# A helical minibinder against PilT

A methionine, its greasy side chain set among glutamates and a lysine, marks one helix of this site on the Lentisphaerota twitching motility protein PilT. An 87-residue minibinder lays two helices across it and the neighbouring surface.

Target: MKSIDTNILVRFLVGDDAAQAEIVRKTFERAERRGDSYFVCTAVVLELIWVLESVYELSGDEIRMSFEKMLQLPVLEFENRDIIAKLVESDRRHILDLPDLLIGLNAKIHGCDTTLTFDKKASGSTLFELLH

Starting binder: GSRYEELMEIIGEQAEAEREARRIQRRKIREALERGEISPEEARERRRAFRREVIRRGLETWRRIQREGLPVEEAKRLIREAMRELV

Modelled complex:
């Protein structure tokens, strides 16, 4: 099984490079026909959120919709599918932005009680704890 | 299975409709720039704004297709209509 980096997912979701987007779509189509999949690690998920927000100016809601679409594709095998599902299900009124939510959830599944932060807003979430 | 094949078919149609919308808009922006109606900076801004709108409309259309369980041919028609409305 091979992994894919952030740029491949960007071309799939955004399609702003027509040639690369076509290569990616055909690659996913061939993988589907063969029953193959590609690994998407949590670091790539975090980078993708930042790229979609900072480069493509997508809202948190639009980023959630992007992951909702990707979760429906068996060709994409996420390192932790439950974290992705939680990102998609998060309310836009949630205290944490999506990168912080991902960071906090990832720490929890690795057995951490909380994640320390200087961010007073983030510390309003039970996933985070303010460092004094 | 057969549902994944249907999803990939819908994705392919969406990509084609989005590509066509971008092609049409790129032509419109190029022509406006050549006529002196907009600056190079305004052209770049319009390209970025349209790129966001295509992504947004595509994601909204995808979500609707999935939540309503639309058949493949209806989904394709909805995608084509959604992208034509942008241009």
């Amino acid at each position: 099984m091979k992994s894919i980096d952030t740029n491949i997912l960007v071309r799939f979701l955004v399609g702003d490079d027509a040639a690369q987007a076509e290569i990616v779509r055909k690659t996913f189509e061939r993988a589907e026909r063969r029953g193959d999949s590609y690994f998407v690690c949590t670091a790539v998920v975090l980078e993708l959120i930042w790229v979609l927000e900072s480069v493509y100016e997508l809202s948190g809601d639009e980023i959630r919709m992007s992951f909702e679409k990707m979760l429906q594709l068996p060709v994409l095998e996420f390192e932790n599918r439950d974290i992705i599902a939680k990102l998609v299900e998060s309310d836009r009124r949630h205290i944490l932005d999506l990168p912080d939510l991902l960071i906090g959830l990832n720490a929890k599944i690795h057995g951490c009680d909380t994640t320390l932060t200087f961010d007073k807003k983030a510390s309003g979430s039970t996933l985070f704890e303010l460092l004094h | 299975g057969s549902r994944y094949e249907e999803l990939m078919e819908i994705i392919g149609e969406q990509a084609e409709a989005e590509r066509e919308a971008r092609r049409i808009q790129r032509r419109k922006i190029r022509e406006a720039l050549e006529r002196g109606e907009i600056s190079p900076e305004e052209a770049r801004e319009r390209r970025r704004a349209f790129r966001r709108e295509v992504i947004r409309r595509g994601l909204e259309t995808w979500r609707r297709i999935q939540r309503e369980g639309l058949p493949v041919e209806e989904a394709k028609r909805l995608i084509r209509e959604a992208m034509r409305e942008l241009v």

Every structure here is modelled, and every verdict on binding is a prediction from those models, not a measurement. Replacements always name binder residues, and each mutant is built on the running best.

## The site's loops and flanking helices

With R51→Y, predicted binding falls sharply. The arginine, on the binder's second helix, rests against target V14 and Y56 and forms a salt bridge with target D16. The tyrosine mutant cannot be placed reliably, so its contacts are unknown. A rigid, neutral ring probably substitutes poorly for a flexible cation here.

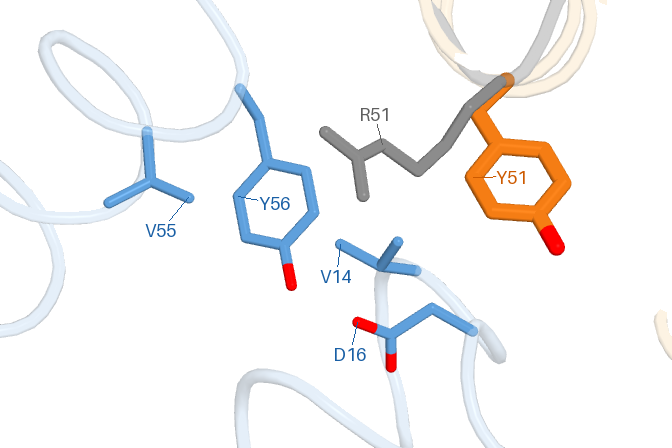
R51→Y beside target V14, D16, V55 and Y56, with the old side chain gray, the new one orange and target residues blue. Each close-up shows one of several predicted models, with close polar atoms joined by dashes; some don't hold up in repeat predictions, and the text doesn't count them.

As long as R19→E + Q66→V is included, the binder is expected to outbind the running best, and both replacements are carried forward. On the first helix, position 19 gives up a salt bridge with target E22 and only grazes target A18. Valine keeps the glutamine's contact with target Q72. Binder R67 gains a salt bridge with target E68, while binder W62 loses its hydrogen bond and packing with target Q72. Neither replacement can be credited alone.

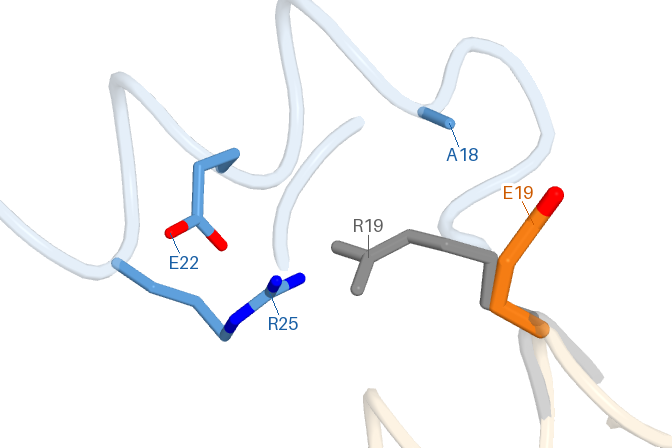
R19→E with target A18, E22 and R25.

The I11→V + R52→L mutant is predicted to be far less able to bind. I11 reaches target F12, R25 and L73, whereas the shorter valine keeps only F12. Leucine forfeits R52's salt bridge with target E57 and merely brushes target Y56, L58 and E62. Lost packing, lost charge pairing or both could be responsible.

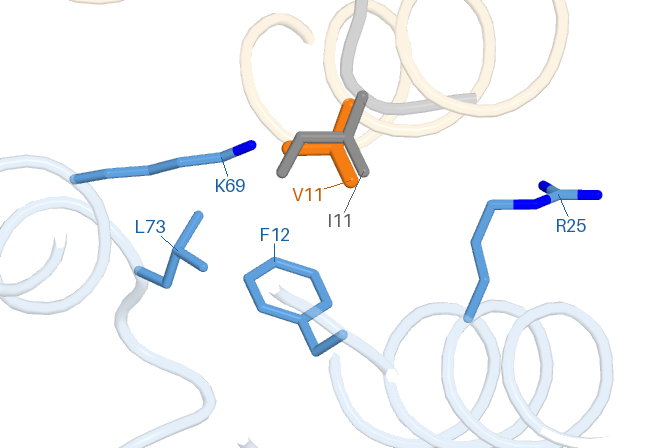
I11→V with target F12, R25, K69 and L73.

## The M65 patch and the binder's amino terminus

Given E5→D + L59→Q, computed binding drops steeply. E5 sits near the like charge of target E32, and L59 lies against target E62, M65 and S66. The model finds no trustworthy arrangement for this mutant. A polar amide in place of leucine is a plausible cause, though the aspartate may contribute.

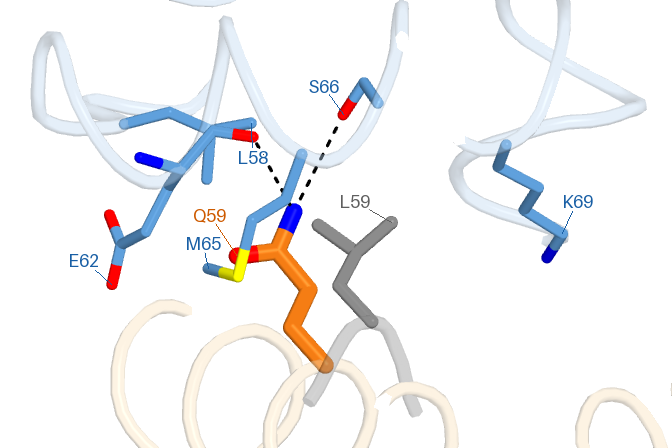
L59→Q with target L58, E62, M65, S66 and K69.

If L59→S goes ahead, the running best remains by far the better predicted binder. Again no dependable complex emerges, and this time position 59 is the only change. Small, polar serine presumably cannot cover the surface around target M65 as leucine does.

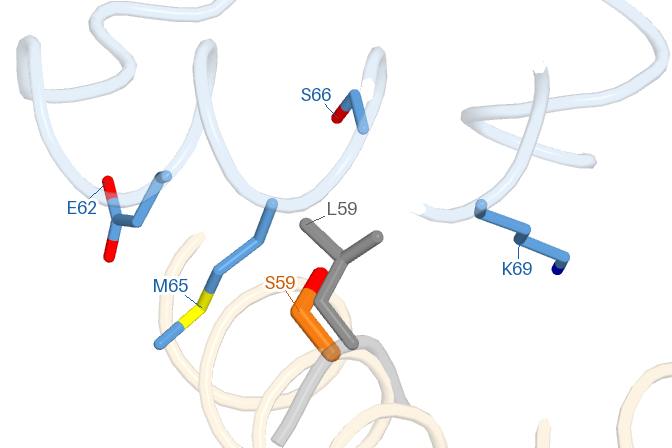
L59→S with target E62, M65, S66 and K69.

Should Y4→P be adopted, the target is predicted to be held more tightly, and this mutant becomes the running best. Tyrosine touches target P74. Proline keeps that contact and adds target E32, while binder W62 picks up target L73. Proline is well tolerated at the start of a helix, and its compact ring may sit more neatly here.

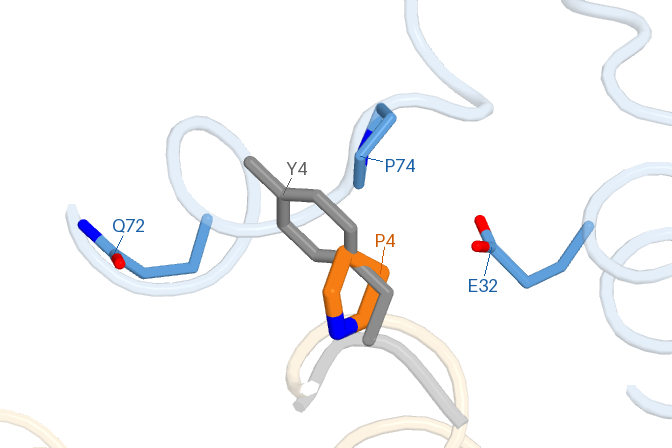
Y4→P with target E32, Q72 and P74.

## The G15 loop and the E62 side

With E19→D + R22→I, predicted binding stays put, and the running best stands. Either acid at 19 only skims target G15 and A18. Isoleucine loses R22's hydrogen bond to the target G15 backbone and finds no lasting partner. Binder R51 shifts from target V55 and Y56 toward V14 and D16. The R22 hydrogen bond looks dispensable, at least with this rearrangement.

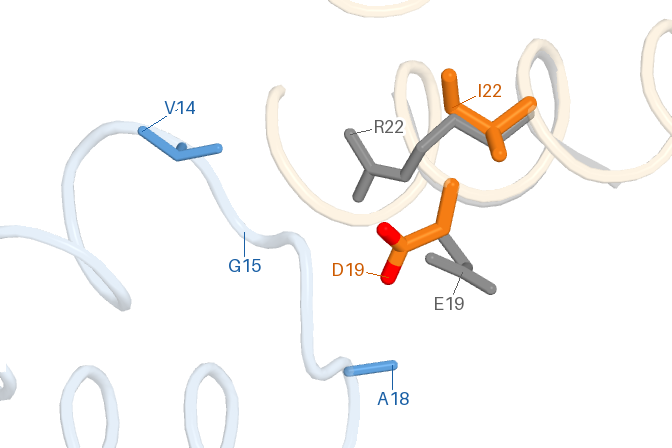
E19→D + R22→I with target V14, G15 and A18.

Carrying R22→Y + R51→M, the binder is expected to underperform the running best. Tyrosine makes only glancing contact with target G15. Methionine lies against target D16 and Y56, but cannot reproduce R51's salt bridge with D16 or its hydrogen bond to the target V55 backbone. Since the previous mutant tolerates losing R22, position 51 is the likelier cause.

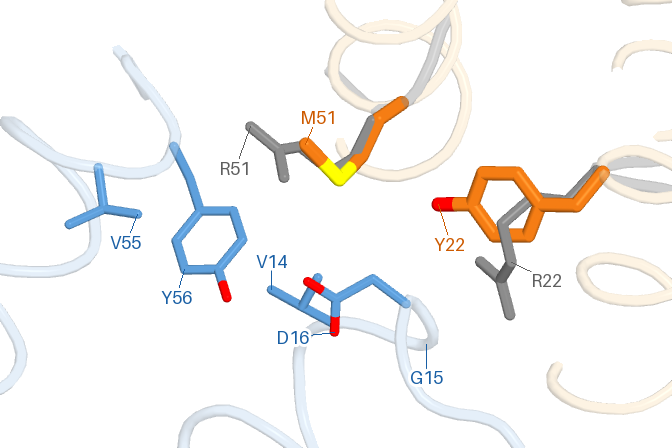
R22→Y + R51→M with target V14, G15, D16, V55 and Y56.

The L7→N + R56→K mutant is modelled as less able to bind. Asparagine turns a faint contact with target Q72 into a hydrogen bond to its backbone. Lysine still touches target E62 but loses the arginine's salt bridge, so keeping the charge does not guarantee the pairing. Binder R48, R51 and W62 also lose contacts, and the new hydrogen bond apparently does not compensate.

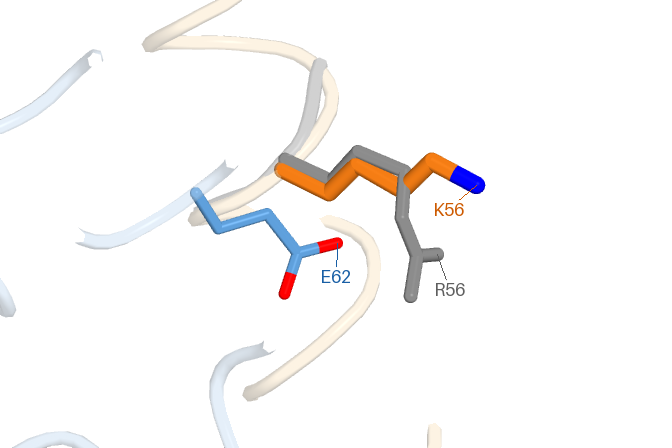
R56→K with target E62.

Given E60→R, computed binding stays level, and the replacement is not kept. Both side chains lean on target M65, although binder W62 loses touch with target L73. The contact probably uses the aliphatic stem that glutamate and arginine share, making charge secondary.

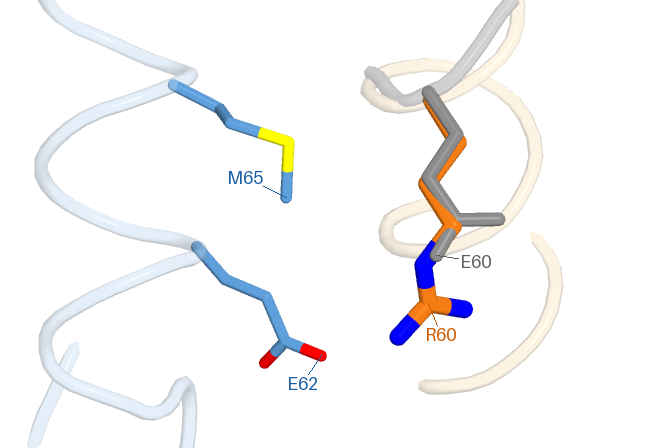
E60→R with target E62 and M65.

## Along the M65–Q72 helix and beside F28

If E5→N + W62→F goes ahead, the running best is predicted to be outperformed, so both replacements are carried forward. Asparagine removes a negative charge near target E32 and lightly touches it and target R33. Phenylalanine keeps tryptophan's contact with target K69 and trades L73 for Q72. Binder I11 now reaches target K69, while binder R48 loses a salt bridge with target E57. Less repulsion or a better-fitting ring could explain the gain.

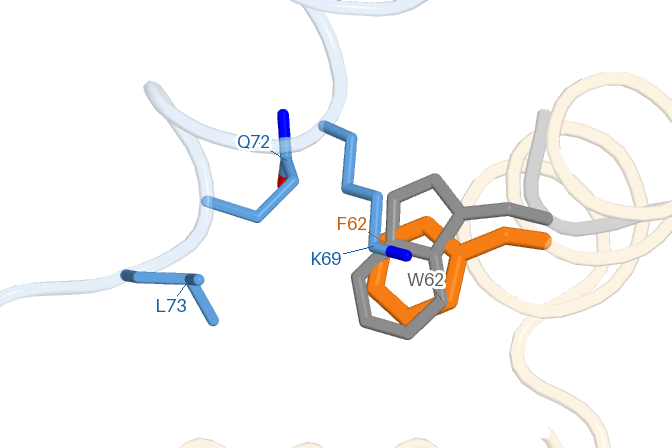
W62→F with target K69, Q72 and L73.

Should R22→Q + L59→M be adopted, the modelled hold on the target is much weaker. Glutamine loses the hydrogen bond to target G15. Methionine keeps target M65 and S66 but misses E62, and binder R51 comes away from target Y56. Because R22 appears replaceable, suspicion falls on position 59, where hydrophobicity without leucine's branched shape may not suffice.

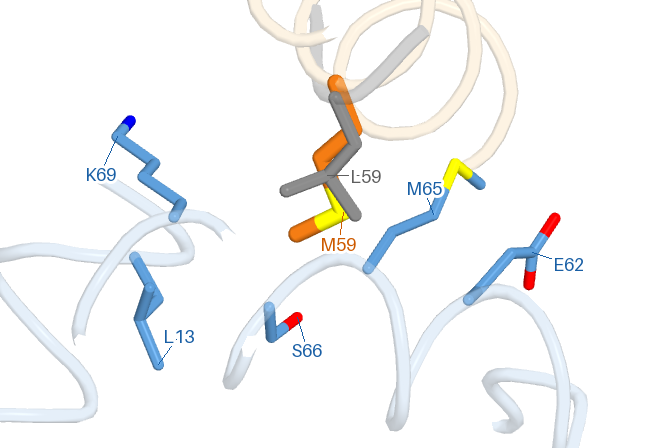
L59→M with target L13, E62, M65, S66 and K69.

With M8→Q + R51→M, predicted binding goes down. Glutamine retains M8's contacts with target E29 and E32 but loses the F28 ring, a natural partner for methionine. At 51, methionine touches target V14 and D16, giving up Y56 and the hydrogen bond to the V55 backbone. R51→M appears in an earlier mutant that also ranks lower, so the cost of M8→Q is uncertain.

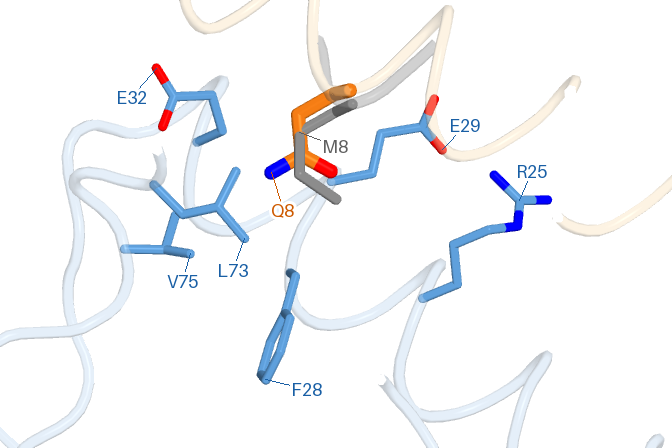
M8→Q with target R25, F28, E29, E32, L73 and V75.

With R63→V included, the binder is expected to track the running best closely, and arginine stays. Valine preserves the contacts with target M65 and E68 but not the E68 salt bridge, while binder R51 regains its bridge with target D16. Packing may matter more than charge at 63, or the two changes may cancel.

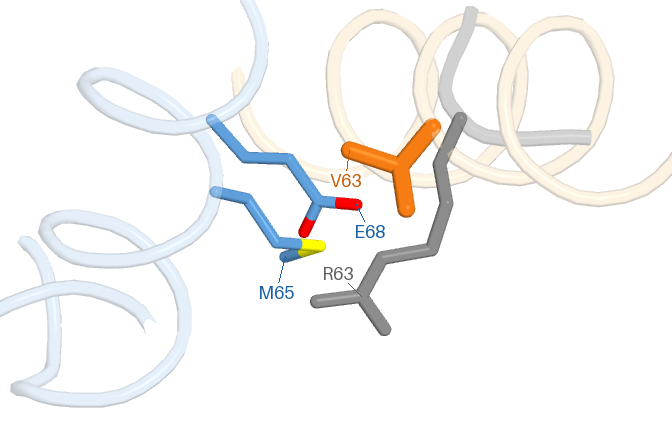
R63→V with target M65 and E68.

The Q14→E mutant is predicted to be about as able to bind, and is not kept. Glutamate converts a marginal contact with target K69 into a salt bridge. The cost of drawing both charges out of water may offset their attraction.

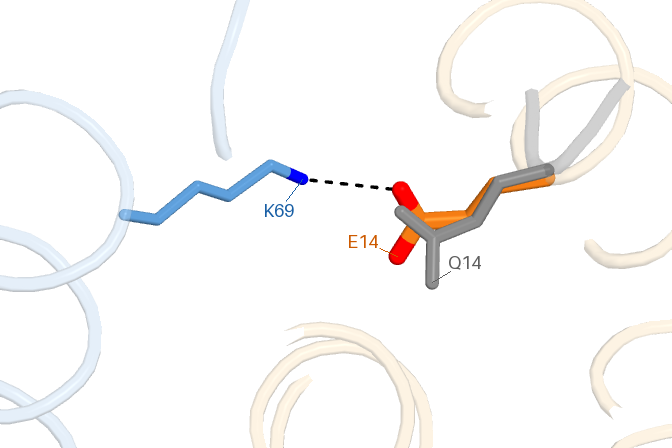
Q14→E with target K69.

Given S2→K + L59→W, computed binding falls a long way. Position 2, in the binder's opening loop, has no persistent target contact with either side chain. Tryptophan keeps target E62, M65 and S66 and extends to target L13 and L58. The added contacts do not explain the loss, but the ring may be too bulky for the helices to seat properly.

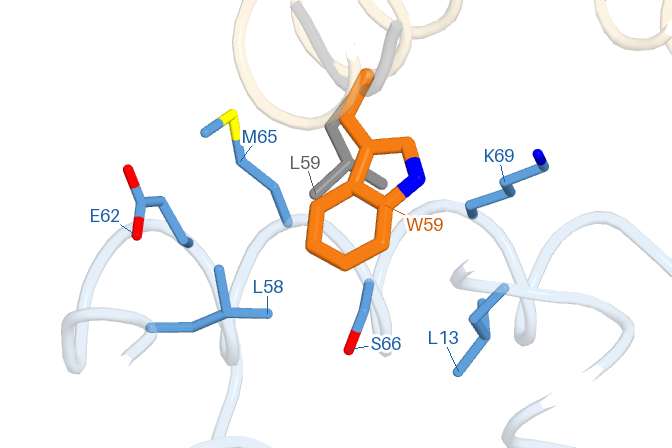
L59→W with target L13, L58, E62, M65, S66 and K69.

## The whole interface

The best design carries Y4→P + E5→N + R19→E + W62→F + Q66→V. Its predicted binding is far better than the start's, and its interface is modelled with confidence.

Final binder: GSRPNELMEIIGEQAEAEEEARRIQRRKIREALERGEISPEEARERRRAFRREVIRRGLETFRRIVREGLPVEEAKRLIREAMRELV

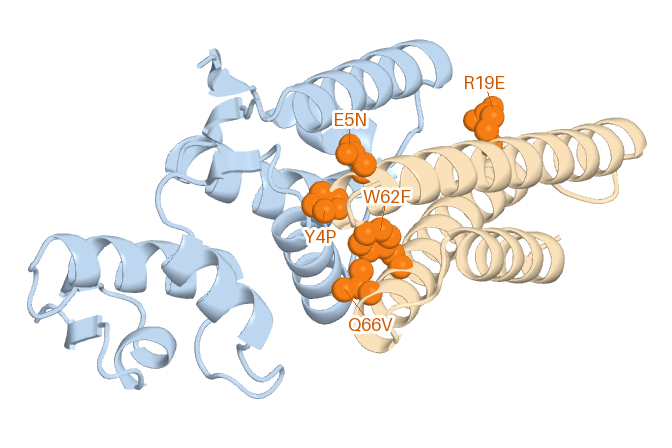
The final complex, with the target pale blue, the binder pale orange and side chains that differ from the start as orange spheres.

The predictions favor leucine at binder position 59, against target E62, M65 and S66. Every polar, unbranched or bulkier alternative tried fares much worse, though only serine is tested alone. They also favor arginine at 51, within reach of target D16, V55 and Y56, over tyrosine and probably methionine.

Evidence from paired replacements supports keeping binder I11 against target F12 and L73, M8 against target F28, and R52 and R56 paired with target E57 and E62. Shortening or neutralizing these side chains, or making the nonpolar ones polar, is best avoided.

Toward the edges, the models prefer proline at 4 beside target P74. The retained pairs add neutral N5 near target E32, E19 in place of arginine, and nonpolar F62 and V66 by target Q72. Binder positions 14, 22, 60 and 63 look tolerant, and an extra salt bridge or a larger contact area does not by itself improve predicted binding.